The surface this nanobody covered in the models combined a partly hydrophobic face of beta strands, the loops around it and the C-terminal tail of the molybdopterin synthase sulfur carrier subunit from Planctomycetota. Every structure and every verdict on binding here came from a calculation, with nothing measured.

Target sequence: MSDVRNIVRVQLFAAARDIAGREVVELEIVRPTEIATLRKQLLEMVPGLQPLANALLWAVNNEYVRDDRVVGPSDAVACFPPVSGG

Starting nanobody: QVQLVESGGGLVQAGGSLRLSCAASGNLSPIRITGWYRQTPGSQRELVATIVRVGNTYAGNTNYVDSVKGRFTISGDNAKNTVYLQMSSLKPEDTAVYYCNLLELDILRGGEYDYWGQGTQVTVSS

The predicted pose of the binder on its target:
């Protein structure tokens, strides 16, 4: 059985959005995928985020999550730094 | 709309303690970053500490500027929608106006909403 490729839409906020130059980054997955993997994909697509990498926070469906949370295309995924604007 | 009310500032001797409070009211979103900032005349606002709340949980994700680590503690009270900054071992260098900031994130629409309190003066005498 072949895998069907799916898109996880990652909403970016604050400095993460500004660095990426866009509000959403679309990440392709082939199966339900851990946040740890999506973080790596995001950093490959947006290298400018590397200095913030270990500080970025992730929320799924309005829940704070850790790197082992598994997500799919129907999940609302957000990524943002732990600091407010100025 | 969200309103922030700061309290707890005042005059204190060096080595003393104060607790600042930031009470939030209005329609609060489930993803919030609350921060304390401070400012002296002629300078830009400096971040002091942040705490993150997602849903009904403060995630335990706190951050501090190096100059206050070990002396200041940020915490939240979900029932009161209030964030505190416990300041201990105060130094004259901590003298500033302290501002509460609330950043709310709308994950569905992608919007950010940034709210500031009016500021509360903290003065530490030598």
């Amino acid at each position: 059985m072949s895998d069907v490729r799916n898109i996880v839409r990652v909403q970016l906020f604050a400095a993460a959005r500004d660095i990426a130059g866009r509000e959403v980054v679309e990440l392709e997955i082939v199966r339900p995928t851990e946040i740890a993997t999506l973080r790596k994909q995001l950093l490959e697509m947006v290298p400018g985020l590397q200095p913030l990498a270990n500080a970025l926070l992730w929320a799924v469906n309005n829940e704070y999550v850790r790197d082992d949370r598994v997500v799919g295309p129907s999940d609302a995924v957000a990524c943002f730094p732990p600091v407010s604007g100025g | 709309q969200v309103q922030l009310v700061e309290s707890g500032g005042g005059l204190v001797q060096a080595g003393g303690s104060l607790r600042l409070s930031c009470a939030a009211s209005g329609n609060l979103s489930p993803i919030r970053i609350t921060g304390w900032y401070r400012q002296t005349p002629g300078s830009q606002r400096e971040l002091v500490a942040t705490i993150v709340r997602v849903g009904n949980t403060y995630a335990g994700n706190t951050n501090y500027v190096d100059s206050v680590k070990g002396r200041f503690t940020i915490s939240g009270d979900n029932a009161k929608n209030t964030v505190y900054l416990q300041m201990s071992s105060l130094k004259p260098e901590d003298t500033a106006v302290y501002y509460c900031n609330l950043l709310e994130l709308d994950i569905l629409r992608g919007g950010e909403y940034d709210y500031w309190g009016q500021g509360t003066q903290v003065t530490v005498s030598s």

Numbering runs sequentially along each chain, not by an antibody scheme. Each variant was made from the best design so far, called the template.

Replacing E with A at position 112 reduced predicted binding. This CDR3 glutamate had rested against the target's F13, hydrogen-bonded to the A14 backbone and formed a salt bridge with R17. Alanine's side chain can make neither polar interaction, which may explain why the variant could not be placed reliably.

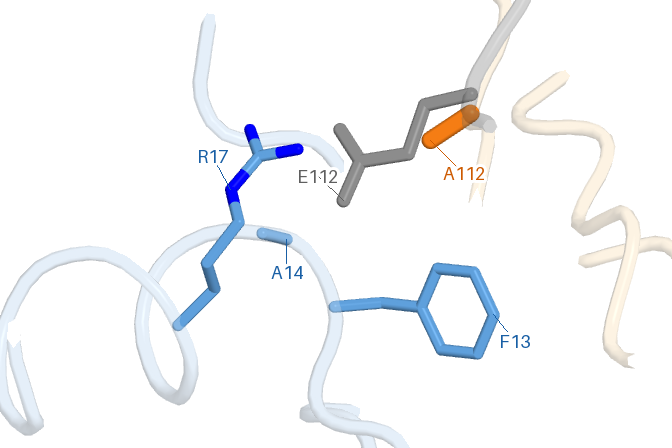
E to A at position 112 beside target F13, A14 and R17, with the old side chain gray, the new one orange and target residues blue. Throughout, dashed lines are the polar contacts of just the one model drawn; the text follows the consensus of the predictions, so the two can differ.

V to G at position 52 left predicted binding about unchanged, so the template stayed. The CDR2 valine had covered target L57, F80 and P82, whereas glycine only grazed Y64. New contacts from binder I31 and D106 to target N62 may have offset this and some losses along the target's tail.

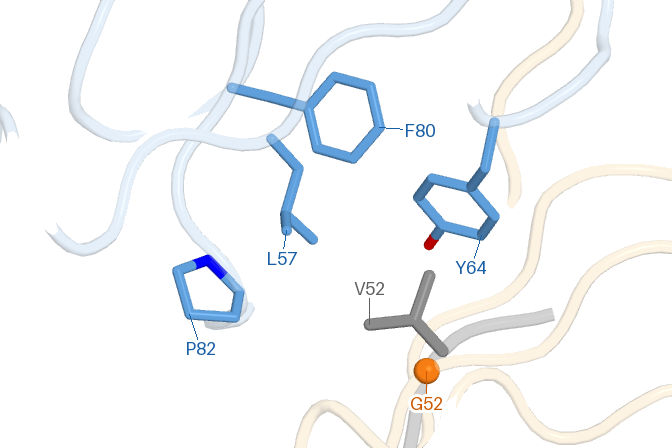
V to G at position 52, with target L57, Y64, F80 and P82.

I to V at position 107 gave a predicted gain and was carried forward. One carbon shorter, valine kept target A76 and A78, gave up V77 and made a backbone hydrogen bond to N62. Binder D106 and L108 also engaged that asparagine, suggesting that the smaller side chain let CDR3 settle against it.

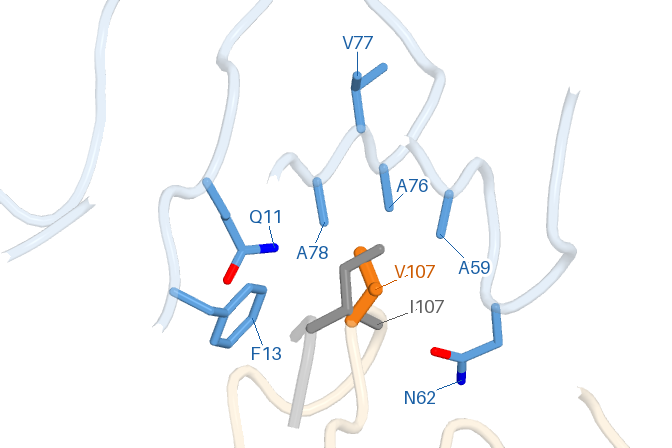
I to V at position 107, with target N62, A76, V77 and A78.

Combining I to M at position 31 with L to N at position 105 was disfavored by the calculation. Both original residues had touched target F80, with the leucine also reaching F13, and no dependable pose emerged without them. Polar asparagine seems poorly suited to those aromatic rings, although the methionine may also have contributed.

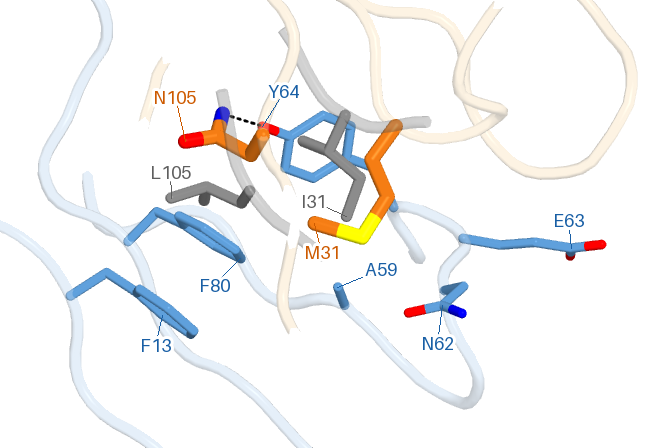
I to M at position 31 and L to N at position 105, near target F13, N62 and F80.

D to Y at position 114 made little difference to predicted binding and was not kept. Aspartate had only brushed target S84 and G86, and tyrosine likewise skimmed S84, so the ring apparently found little to cover. Elsewhere, binder V52 gained target F80 while CDR3 lost its contacts with target N62.

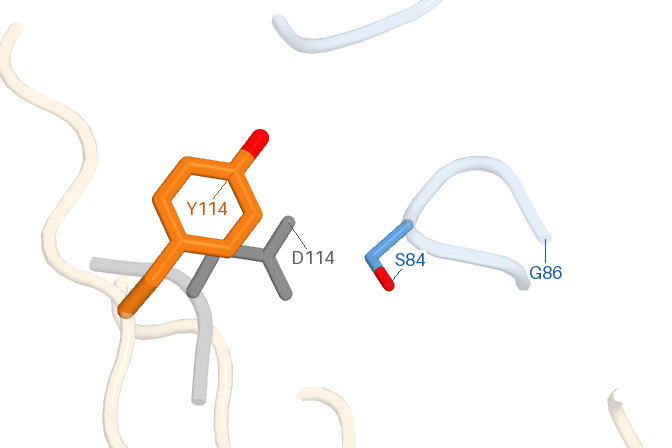
D to Y at position 114, with target S84 and G86.

L to Y at position 105 together with E to L at position 112 produced a large predicted loss, with no trustworthy pose. Both original side chains had lain against target F13. Leucine cannot reproduce the glutamate's bonds to target A14 and R17, and tyrosine may have crowded the aromatic patch, but their effects were not separated.

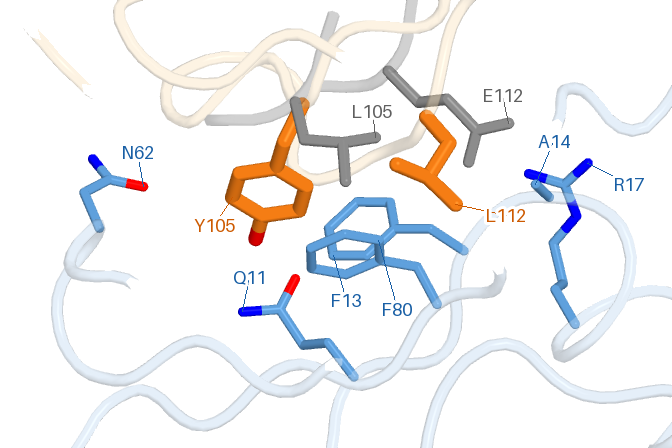
L to Y at position 105 and E to L at position 112, overlaid on the template's pose near target F13, A14, R17 and F80.

L to P at position 103 was predicted to weaken binding sharply. Leucine had sat against target S84, and the variant's placement was uncertain. Proline restricts the backbone and removes its amide hydrogen, so it may have distorted the base of CDR3.

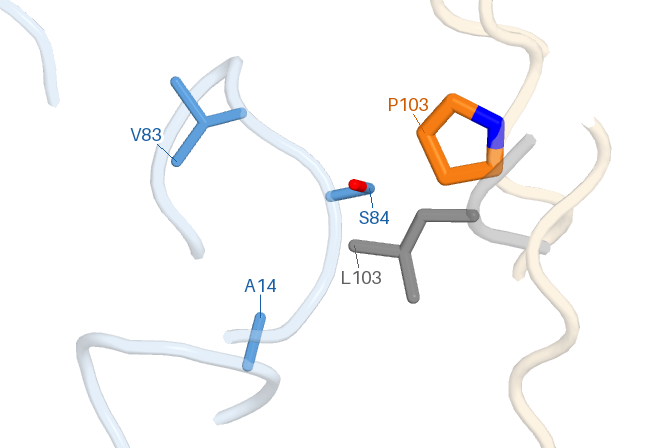
L to P at position 103, with target A14, V83 and S84.

With G to R at position 110, predicted binding improved, and the variant became the template. Glycine had scarcely reached target Q11 and F13, while arginine packed against Q11. The added contact, along with small gains elsewhere, apparently outweighed any repulsion from the target's nearby R9.

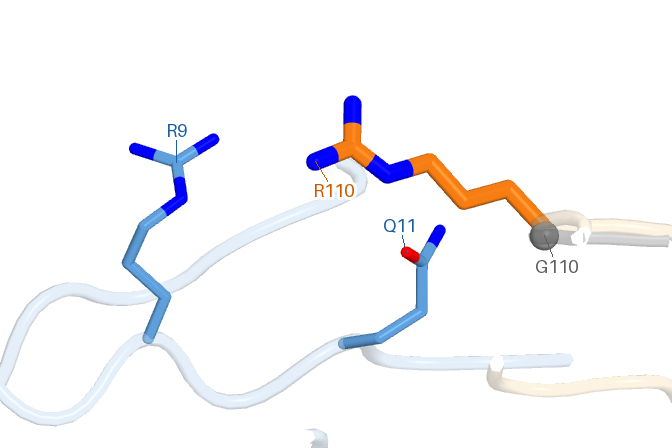
G to R at position 110, with target R9 and Q11.

The predicted effect of I to F at position 33 plus T to N at position 50 was strongly negative. Phenylalanine kept target F80, P82 and V83 and added P81 and S84. Asparagine preserved the hydrogen bond to the target's P82 backbone, though it no longer packed against that residue. These contacts do not explain so large a loss.

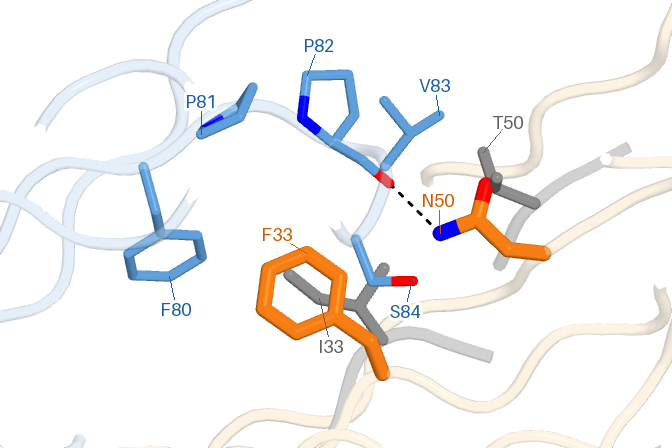
I to F at position 33 and T to N at position 50, along target F80 to S84.

Pairing V to F at position 52 with D to S at position 106 greatly reduced predicted binding and left no reliable model of the complex. Valine had fitted against target L57 and P82, and aspartate had hydrogen-bonded to N62. The ring may have been too bulky, the serine too short, or both.

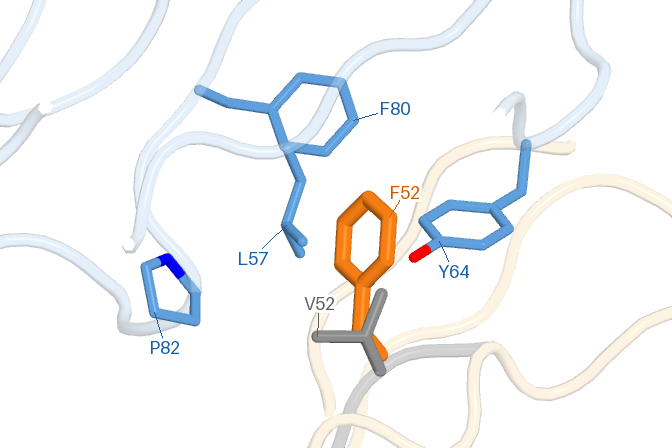
V to F at position 52, with target L57, Y64, F80 and P82.

V to K at position 54 brought a predicted loss. Valine had touched target E63 and Y64, but lysine kept only Y64 and formed no salt bridge with E63. Binder contacts with target P82, V83 and S84 also dropped away. An opposite charge nearby was evidently not enough to make lysine useful.

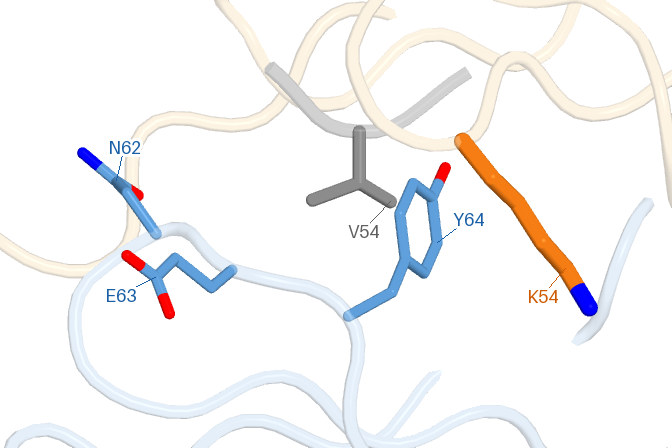
V to K at position 54, with target N62, E63 and Y64.

R to S at position 109 with D to G at position 114 was favored by the calculation, and both entered the template. Position 109 had no persistent target contact before or after, and glycine gave up aspartate's faint touch on the tail. The benefit may have been indirect, since the tail's contacts rearranged: among other gains and losses, the binder's G35 backbone bonded to target S84 and binder Y37 switched its hydrogen bond from S84 to the target's G85 backbone.

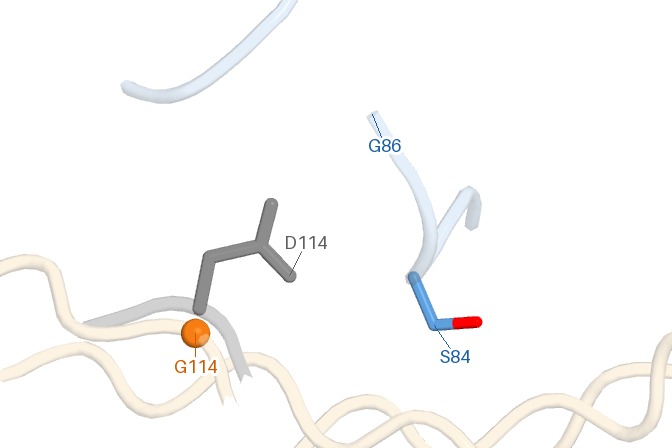
D to G at position 114, with target S84 and G86.

I to L at position 31 caused a steep fall in predicted binding. Isoleucine had contacted target F80, whereas leucine met target A59 instead, and the bond from binder G35 to target S84 disappeared. The two side chains are the same size, so the location of the branch probably mattered.

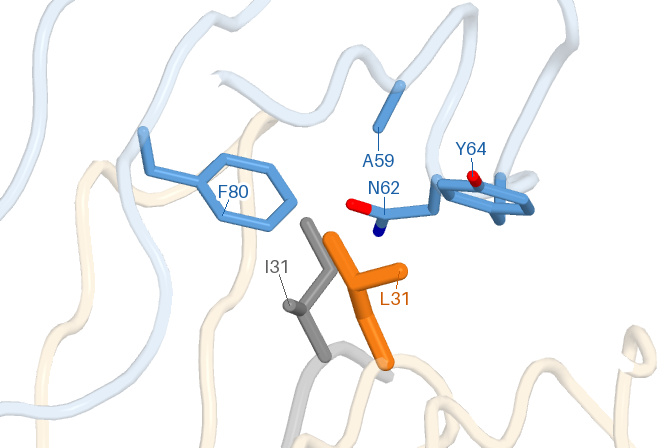
I to L at position 31, with target A59, N62, Y64 and F80.

R to H at position 32 was heavily disfavored in the prediction. Neither residue held a lasting target contact, yet the binder's neighboring P30, I31 and I33 lost target N62, F80 and V83, respectively. Arginine may therefore have helped maintain the shape of CDR1.

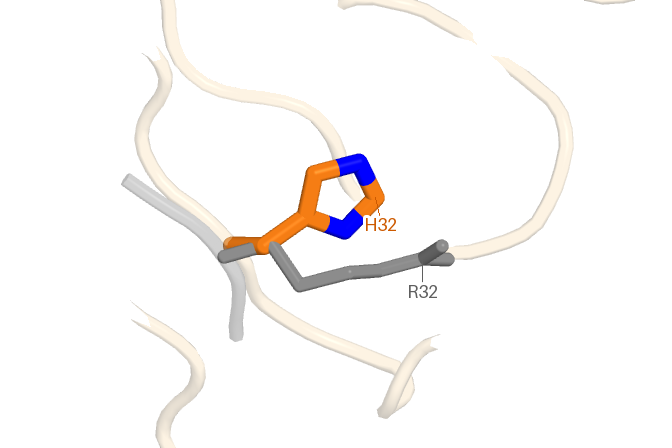
R to H at position 32, with no target residue close enough to draw.

G to P at position 35 alongside D to F at position 106 was predicted to weaken binding severely. Proline, which has no amide hydrogen, lost glycine's backbone bond to target S84. Phenylalanine lost aspartate's bond to target N62 and only grazed F13. Either replacement could have been responsible.

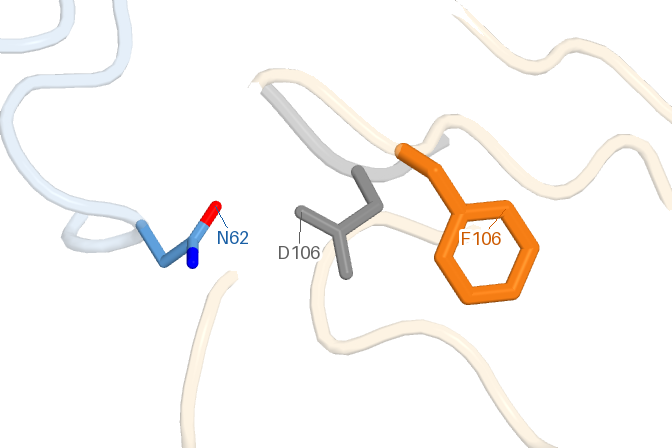
D to F at position 106, with target N62.

S to F at position 29 with G to D at position 114 had a positive predicted effect, and both were kept. Position 29 made no steady target contact in either form, and the restored aspartate just brushed target G85. Binder Y37 gained a bond to the target's S84 backbone as binder G35 lost its bond to that residue. The contacts offer no clear explanation for the gain.

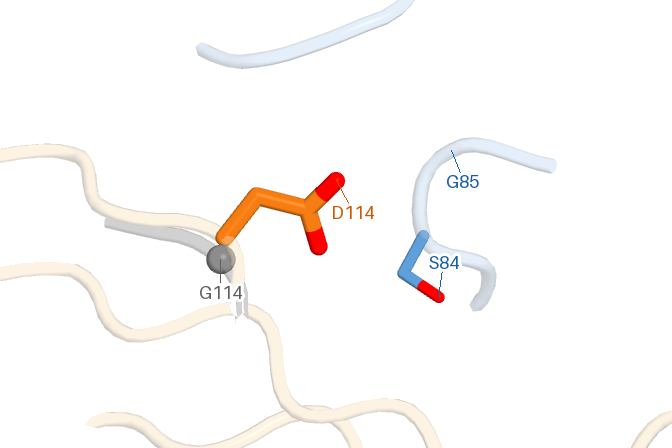
G to D at position 114, with target S84 and G85.

That variant was the best overall, with a confidently modelled interface and far better predicted binding than the start. It carried S to F at position 29, I to V at position 107, R to S at position 109 and G to R at position 110, while position 114 had returned to aspartate.

Final nanobody: QVQLVESGGGLVQAGGSLRLSCAASGNLFPIRITGWYRQTPGSQRELVATIVRVGNTYAGNTNYVDSVKGRFTISGDNAKNTVYLQMSSLKPEDTAVYYCNLLELDVLSRGEYDYWGQGTQVTVSS

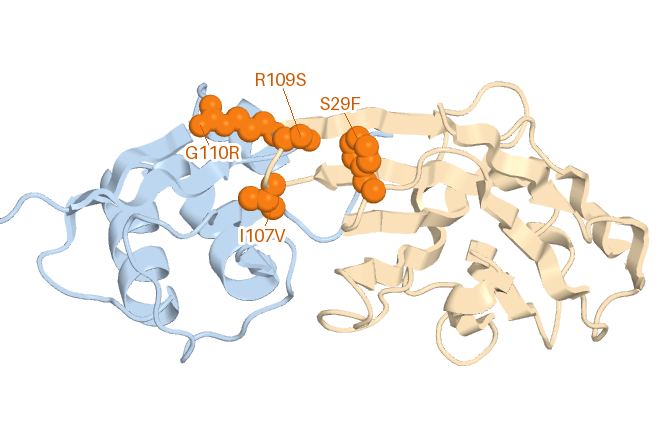
The final complex, with the target pale blue, the binder pale orange and side chains that differ from the start as orange spheres.

For this target, the predictions favored aliphatic side chains, the binder's I31, I33 and L105, over the patch formed by target F13 and F80. Around that center they favored glutamate at 112 for target A14 and R17, a compact valine at 107 with binder D106 beside target N62, and arginine at 110 reaching target Q11. The binder's V54 met target E63 and Y64, while its Y37, N101, L103 and W116 held the tail. Position 114 tolerated varied side chains, and position 52 tolerated glycine.

The calculations argued against alanine at 112, leucine at 31, lysine at 54, proline at 103 and histidine at 32, even though that last position had no steady target contact. Aromatic replacements at 33, 52, 105 and 106 also accompanied large predicted losses, but each came with a second replacement, so that warning is less certain.